# Reading a nanobody interface on a zinc ribbon protein

An arginine sits on a loop of our target, a positive charge beside a largely hydrophobic helical surface. The target is a putative zinc ribbon domain-containing protein from Methanomicrobiaceae, and the binder is a nanobody. Nothing here is measured: every structure and outcome is a computed prediction.

Target sequence: MNEQNEELFCQSCGIRIKSSDEQGTEKDGSKSPHYCSYCYMRGEFLQADITVNEMIELSAVKANKINVMPYDEAKKLNSVVIPGLKRWRE

Starting nanobody: QVQLVETGGGLVQAGGSLRLSCATSGFINLMSVMGWYRQAPGKERELVASISLIGITYYADSVKGRFTISRDNAKNTISLEMNSLKPDDTAVYYCNIYNMGLGVDENWGQGTQVTVSS

In silico complex, binder last:
Amino acid sequence: MNEQNEELFCQSCGIRIKSSDEQGTEKDGSKSPHYCSYCYMRGEFLQADITVNEMIELSAVKANKINVMPYDEAKKLNSVVIPGLKRWRE
Amino acid sequence: QVQLVETGGGLVQAGGSLRLSCATSGFINLMSVMGWYRQAPGKERELVASISLIGITYYADSVKGRFTISRDNAKNTISLEMNSLKPDDTAVYYCNIYNMGLGVDENWGQGTQVTVSS
Repeated sequence: MNEQNEELFCQSCGIRIKSSDEQGTEKDGSKSPHYCSYCYMRGEFLQADITVNEMIELSAVKANKINVMPYDEAKKLNSVVIPGLKRWRE
Repeated sequence: QVQLVETGGGLVQAGGSLRLSCATSGFINLMSVMGWYRQAPGKERELVASISLIGITYYADSVKGRFTISRDNAKNTISLEMNSLKPDDTAVYYCNIYNMGLGVDENWGQGTQVTVSS
């Protein structure tokens, strides 16, 4: 039947949110419908002043560090996808 | 949930070809990066090739020009076509799916043995 976590992706960094433990939280402690716990806690972004370009680079650095994709390729992917997430749309 | 099953390994003579396949089930999106890794005995697992849903690819220098990663959306498969195989390509090959982001979300298959005899 319908999978509870199949479509929830963090609208700040793009990570798949697989369980309520990985959801961010609103100020009142309730689970965020949009953001993961790496990005958003207690109603605020943990990297509050970060730009979309800095998020693109940060995620690319991580992908390279954990041997998923080299930095340049990861940055290309992130540059296409991250700006479309809810947090970054203009 | 993403589940991964590798097939297509085996024994092949140097200079030969193999096609590895990775059946995927579950959700894959624009943030997903799919990859083939290999691990030879006594060595660390290394990234061989990766591909994103939008077609951005990477190949390790050791396989560039010989291996091709591809994706078939209709069959939900990720393939690694390996040509001009060398004994140094002998390893267990794993497919993997990782979702880009600040957390860790990676899913591994069980691996398939590739053995290249001289």

Numbering is sequential along each chain, not by an antibody scheme. Each round makes replacements in the baseline, the best nanobody so far.

## Round 1: F27→L, I56→A

F27 in CDR1 rests on the target's F9, and I56 in CDR2 on its E73, K76 and L77. What's the binding outcome of shrinking both? A predicted reduction, so the baseline stays. L27 finds the target's L8 and hydrogen-bonds through its backbone to R16, but A56 loses the helix, plausibly the costlier change.

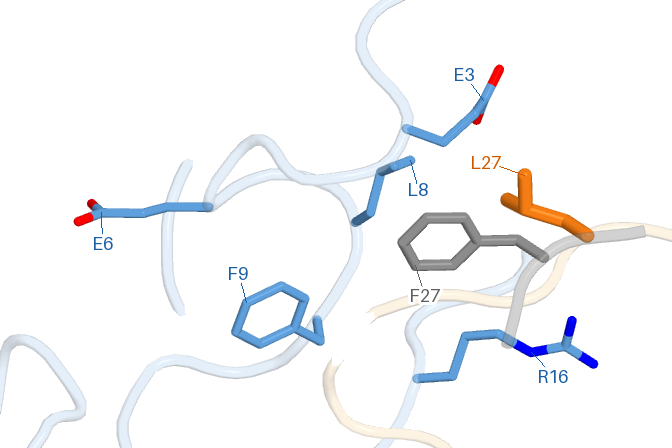
F27→L, old side chain gray and new orange, with target L8, F9 and R16 in blue. Only one of the repeated predictions is pictured each time, with dashes for its possible hydrogen bonds; only those that persist from model to model count as bonds in the text.

## Round 2: Y98→K, V104→I

In CDR3, Y98 lies against target I66 and V68, while V104 grazes I15, K18, Y38 and K62. Is it correct to say this variant outperforms the baseline? Correct, as modelled, and both replacements carry forward. K98 retains only V68, I104 still grazes, and binder N99 gains a hydrogen bond to the target's G14 backbone, which may help.

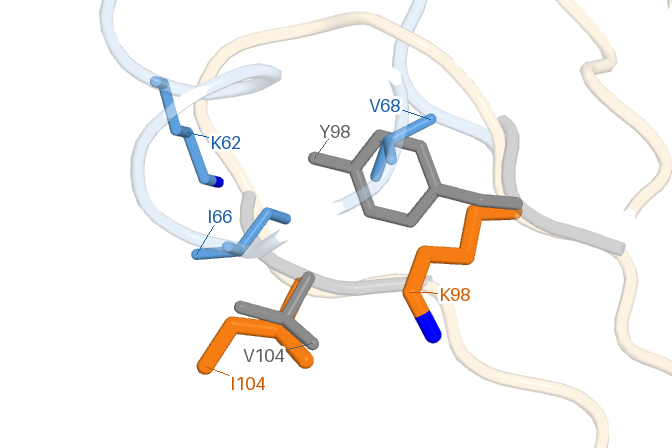
Y98→K and V104→I with target K62, I66 and V68.

## Round 3: M31→L, L53→Y, K98→Y

M31 in CDR1 meets target G14, V81 and I82, L53 has no steady partner, and K98 touches V68. Do these replacements bring stronger binding? No, predicted binding weakens sharply, and they are dropped. No reliable complex emerges to explain why.

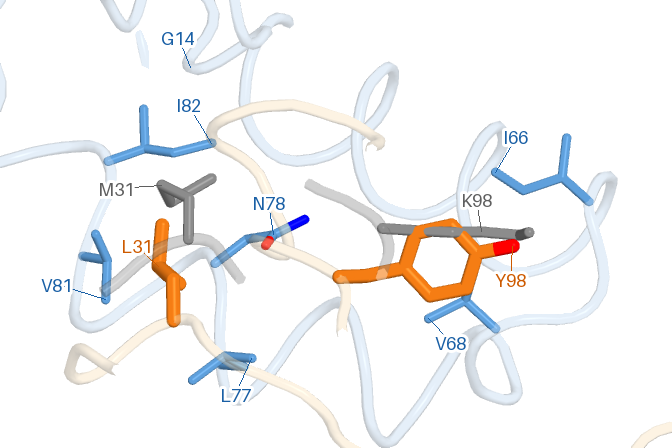
M31→L and K98→Y with target G14, V68, V81 and I82.

## Round 4: N29→S, E106→Q

N29 touches the target's F9, and E106 skims its K18. What's the likely effect of replacing them? Likely no real change, so the baseline stands. S29 keeps F9 and Q106 surrenders only a marginal contact, which may explain the tie.

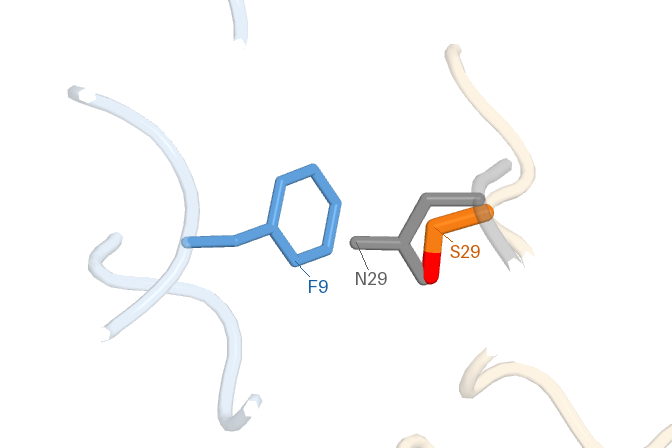
N29→S with target F9.

## Round 5: M31→L, G101→N

M31 sits against target G14, V81 and I82, while G101's backbone hydrogen-bonds to target S59. What happens to binding? A large predicted reduction, and neither replacement stays. The pose is uncertain; asparagine may not fit where glycine does, but its effect isn't isolated.

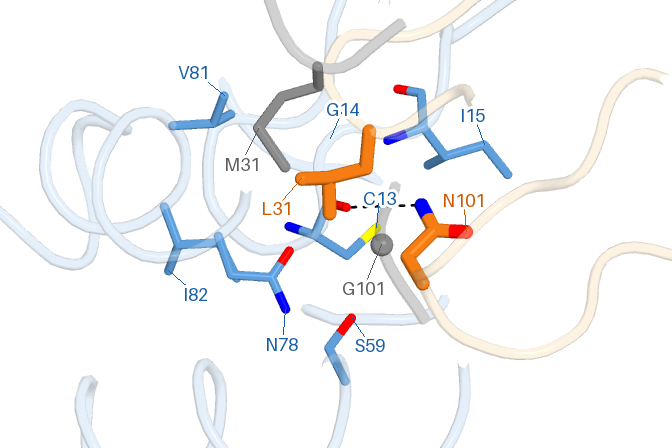
M31→L and G101→N with target G14, S59 and V81.

## Round 6: N29→S, L53→Y, K98→Y

N29 contacts target F9, K98 contacts V68, and L53 is unengaged. Does this variant outperform the baseline? No, predicted performance is on par, and the baseline holds. S29 keeps F9, Y53 stays unengaged and Y98 regains I66, perhaps offset by the loss of G101's bond to target S59.

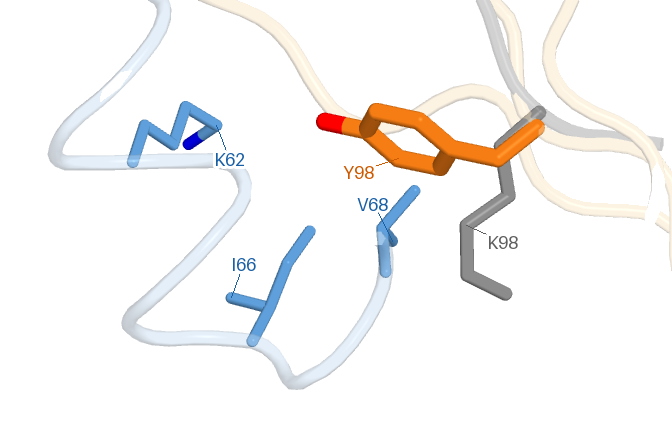
K98→Y with target K62, I66 and V68.

## Round 7: M31→L, S50→G, K98→Y

S50 in CDR2 brushes target V68 and M69; M31 still meets G14, V81 and I82, and K98 meets V68. Does stronger binding result? Yes, by prediction, and all three join the baseline. L31 keeps methionine's partners, Y98 adds I66, and G50 makes no steady contact. Binder Y58 now reaches target M69, possibly using room the glycine leaves, though no single replacement can claim the gain.

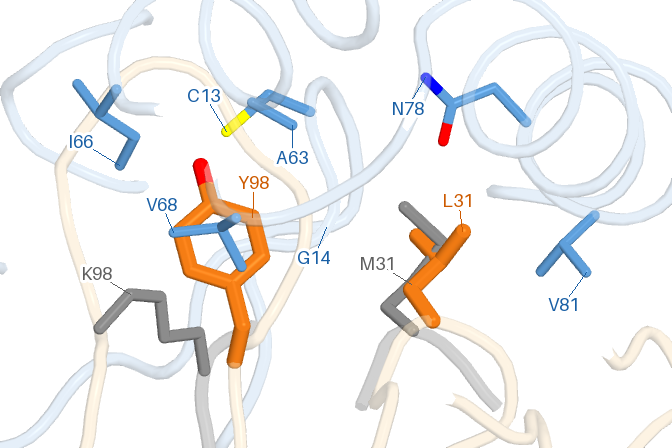
M31→L and K98→Y with target G14, I66, V68 and V81.

## Round 8: L31→I, S52→D, G101→S

L31 nestles against target G14, V81 and I82, S52 touches L77, and G101 bonds to S59. What's the likely effect? Likely a large loss in binding, so none is kept. There is no dependable pose to inspect, but a charge beside hydrophobic L77 could be costly, as could a side chain at 101.

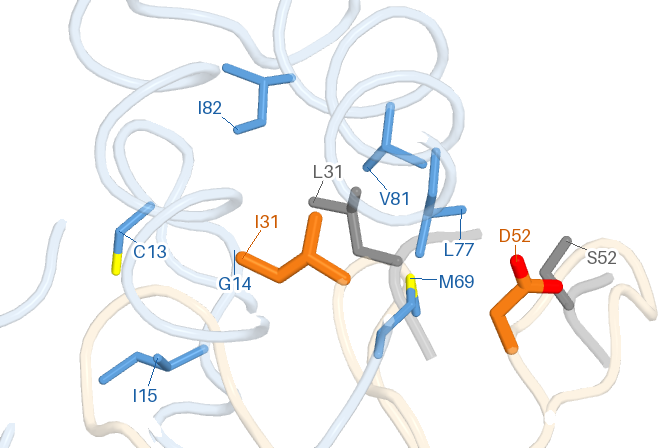
L31→I and S52→D with target L77, V81 and I82.

## Round 9: N29→S, E106→Q

N29 still touches target F9, while E106 now skims I66 and V68. What's the binding outcome on this baseline? A predicted improvement, and both carry forward. S29 keeps F9 and Q106 grazes V68, which doesn't explain the gain. The same pair tied earlier, so background appears to matter.

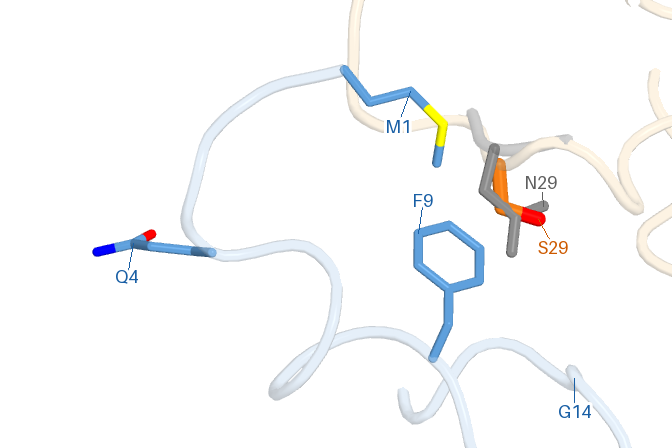
N29→S with target M1, Q4, F9 and G14.

## Round 10: L31→I, G103→T

L31 now lies against target N78, V81 and I82; G103 brushes I15, Y38 and K62. Is it correct to say this variant binds better? No, it is predicted to underperform badly and is dropped. T103 meets Y38, but I31 trades N78 and I82 for G14, and binder L30 loses V81. Branching near the backbone may fit these positions poorly.

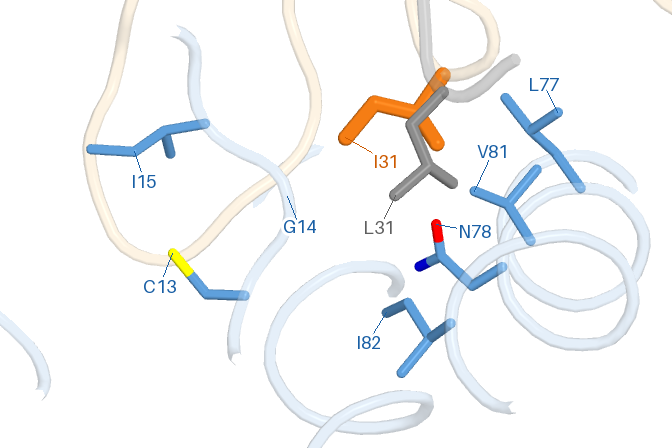
L31→I with target G14, N78, V81 and I82.

## Round 11: G101→T, G103→E

G101 bonds to target S59, and G103 lightly touches I15, Y38 and K62. Does giving both side chains strengthen binding? No, computed binding weakens greatly, and the glycines stay. No trustworthy pose forms; perhaps CDR3 needs glycine's small size or backbone freedom.

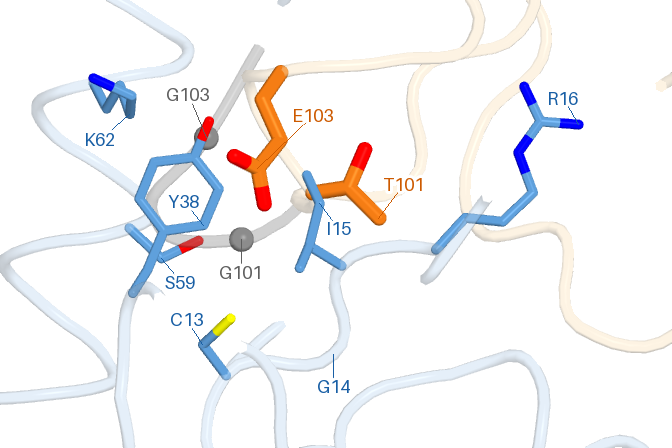
G101→T and G103→E, laid onto the baseline's pose, with target Y38, S59 and K62.

## Round 12: I28→L, D105→L

I28 grazes target N5 and F9, while D105 rests on I15 and forms a salt bridge with R16. What's the likely effect of two leucines? Likely a steep loss, leaving the baseline unchanged. The nanobody docks differently, with neither leucine engaged. Losing the charge pair is a plausible cause.

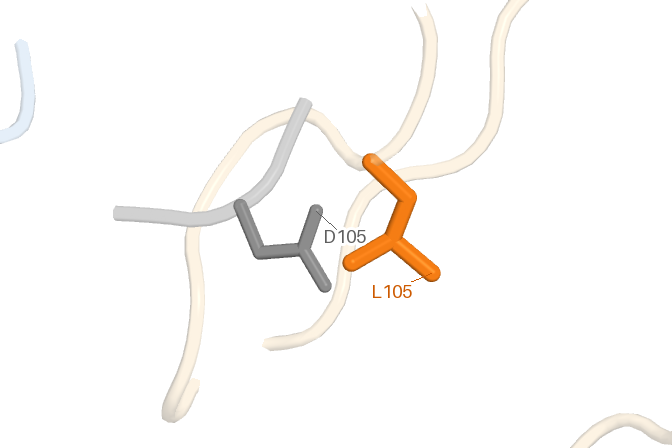
D105→L, with the baseline laid onto the variant's pose.

## Round 13: S29→L, M100→T, I104→W

S29 touches target F9, and I104 touches I66. M100 lies against target A63 and A74 and pairs backbone to backbone with I15. What's the binding outcome? A large predicted reduction, so all are discarded. Without a credible pose, we can only suspect that threonine lacks reach or tryptophan is too bulky.

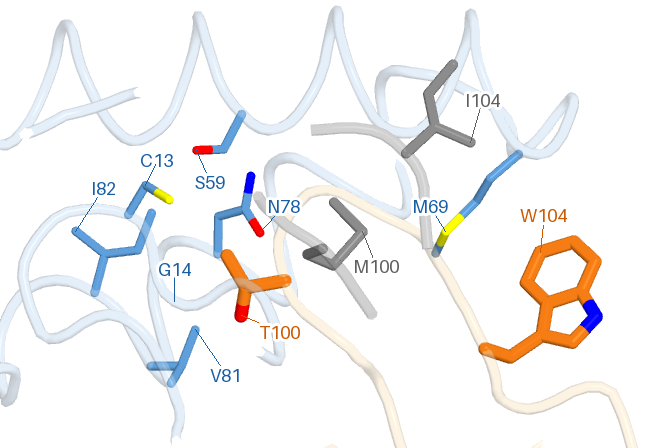
M100→T and I104→W with target G14, S59, M69 and V81.

## Round 14: I54→V, D105→R, N107→R

I54 covers target L77 and V80; D105 and N107 hold its R16 by salt bridge and hydrogen bond. Does this variant outperform the baseline? No, it is predicted to fall far short and is set aside. V54 scarcely reaches its partners, R105 pairs with target E22 instead, and R107 approaches K18. Added positive charge probably suits this basic loop poorly.

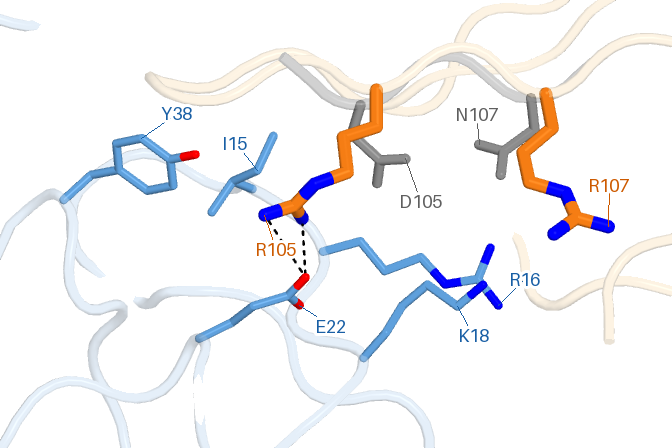
D105→R and N107→R with target R16, K18 and E22.

## Round 15: F27→N, I104→W, D105→W

F27 leans on target L8 and F9, I104 on I66, and D105 on I15 and R16. Do these replacements bring stronger binding? No, modelled binding drops steeply, and the baseline remains. None of the new residues holds a contact, and N107 loses R16. Bulk seemingly cannot substitute for fit and charge.

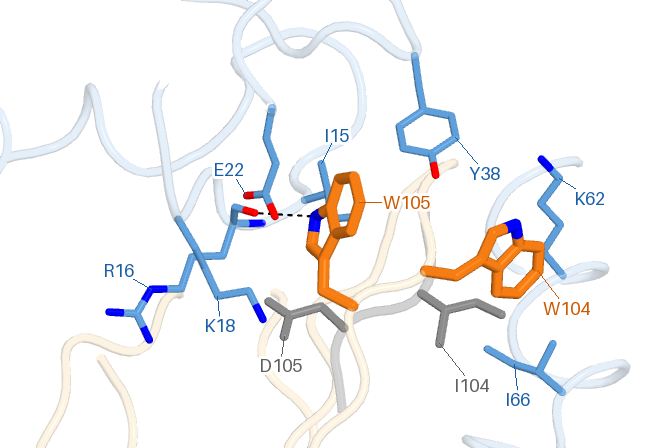
I104→W and D105→W with target I15, R16 and I66.

## Round 16: F27→Y, G101→A

F27 touches target L8 and F9, and G101 bonds to S59. What's the likely effect of adding a hydroxyl and a methyl? Likely a large loss, so neither is kept. The pose shifts: Y27 disengages, and A101 meets F9 instead of S59. Even a methyl may crowd position 101.

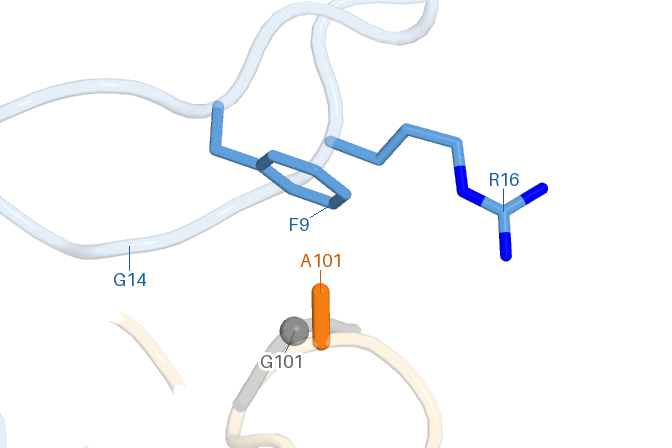
G101→A, with the baseline laid onto the variant's pose, near target F9, G14 and R16.

## What the target wants

The best design comes from round 9 and is predicted to bind far better than the start. It carries N29→S, M31→L, S50→G, V104→I and E106→Q, with tyrosine restored at 98.

Final nanobody: QVQLVETGGGLVQAGGSLRLSCATSGFISLLSVMGWYRQAPGKERELVAGISLIGITYYADSVKGRFTISRDNAKNTISLEMNSLKPDDTAVYYCNIYNMGLGIDQNWGQGTQVTVSS

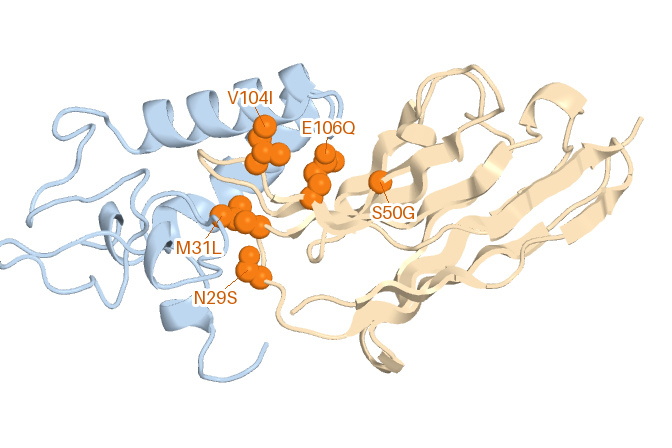
The final complex, target pale blue and binder pale orange, with side chains that differ from the start as orange spheres.

The predictions favor hydrophobic coverage of the target's helices: binder L30 and L31 around V81, I54 and I56 around L77, and Y98 and I104 at I66. The binder's aromatic F27 and Y58 extend that coverage to target F9 and M69, respectively.

In CDR3, they favor hydrophobic M100 and L102 flanking a glycine, a stretch whose backbone hydrogen-bonds to target I15, S59 and K62. Acidic D105 and polar N107 answer the target's R16.

They disfavor a side chain at 101 or 103, isoleucine at 31, tryptophan at 104 and losing the acid at 105. Every variant with one of these fares far worse in prediction, though each carries other replacements too, so individual blame remains an inference.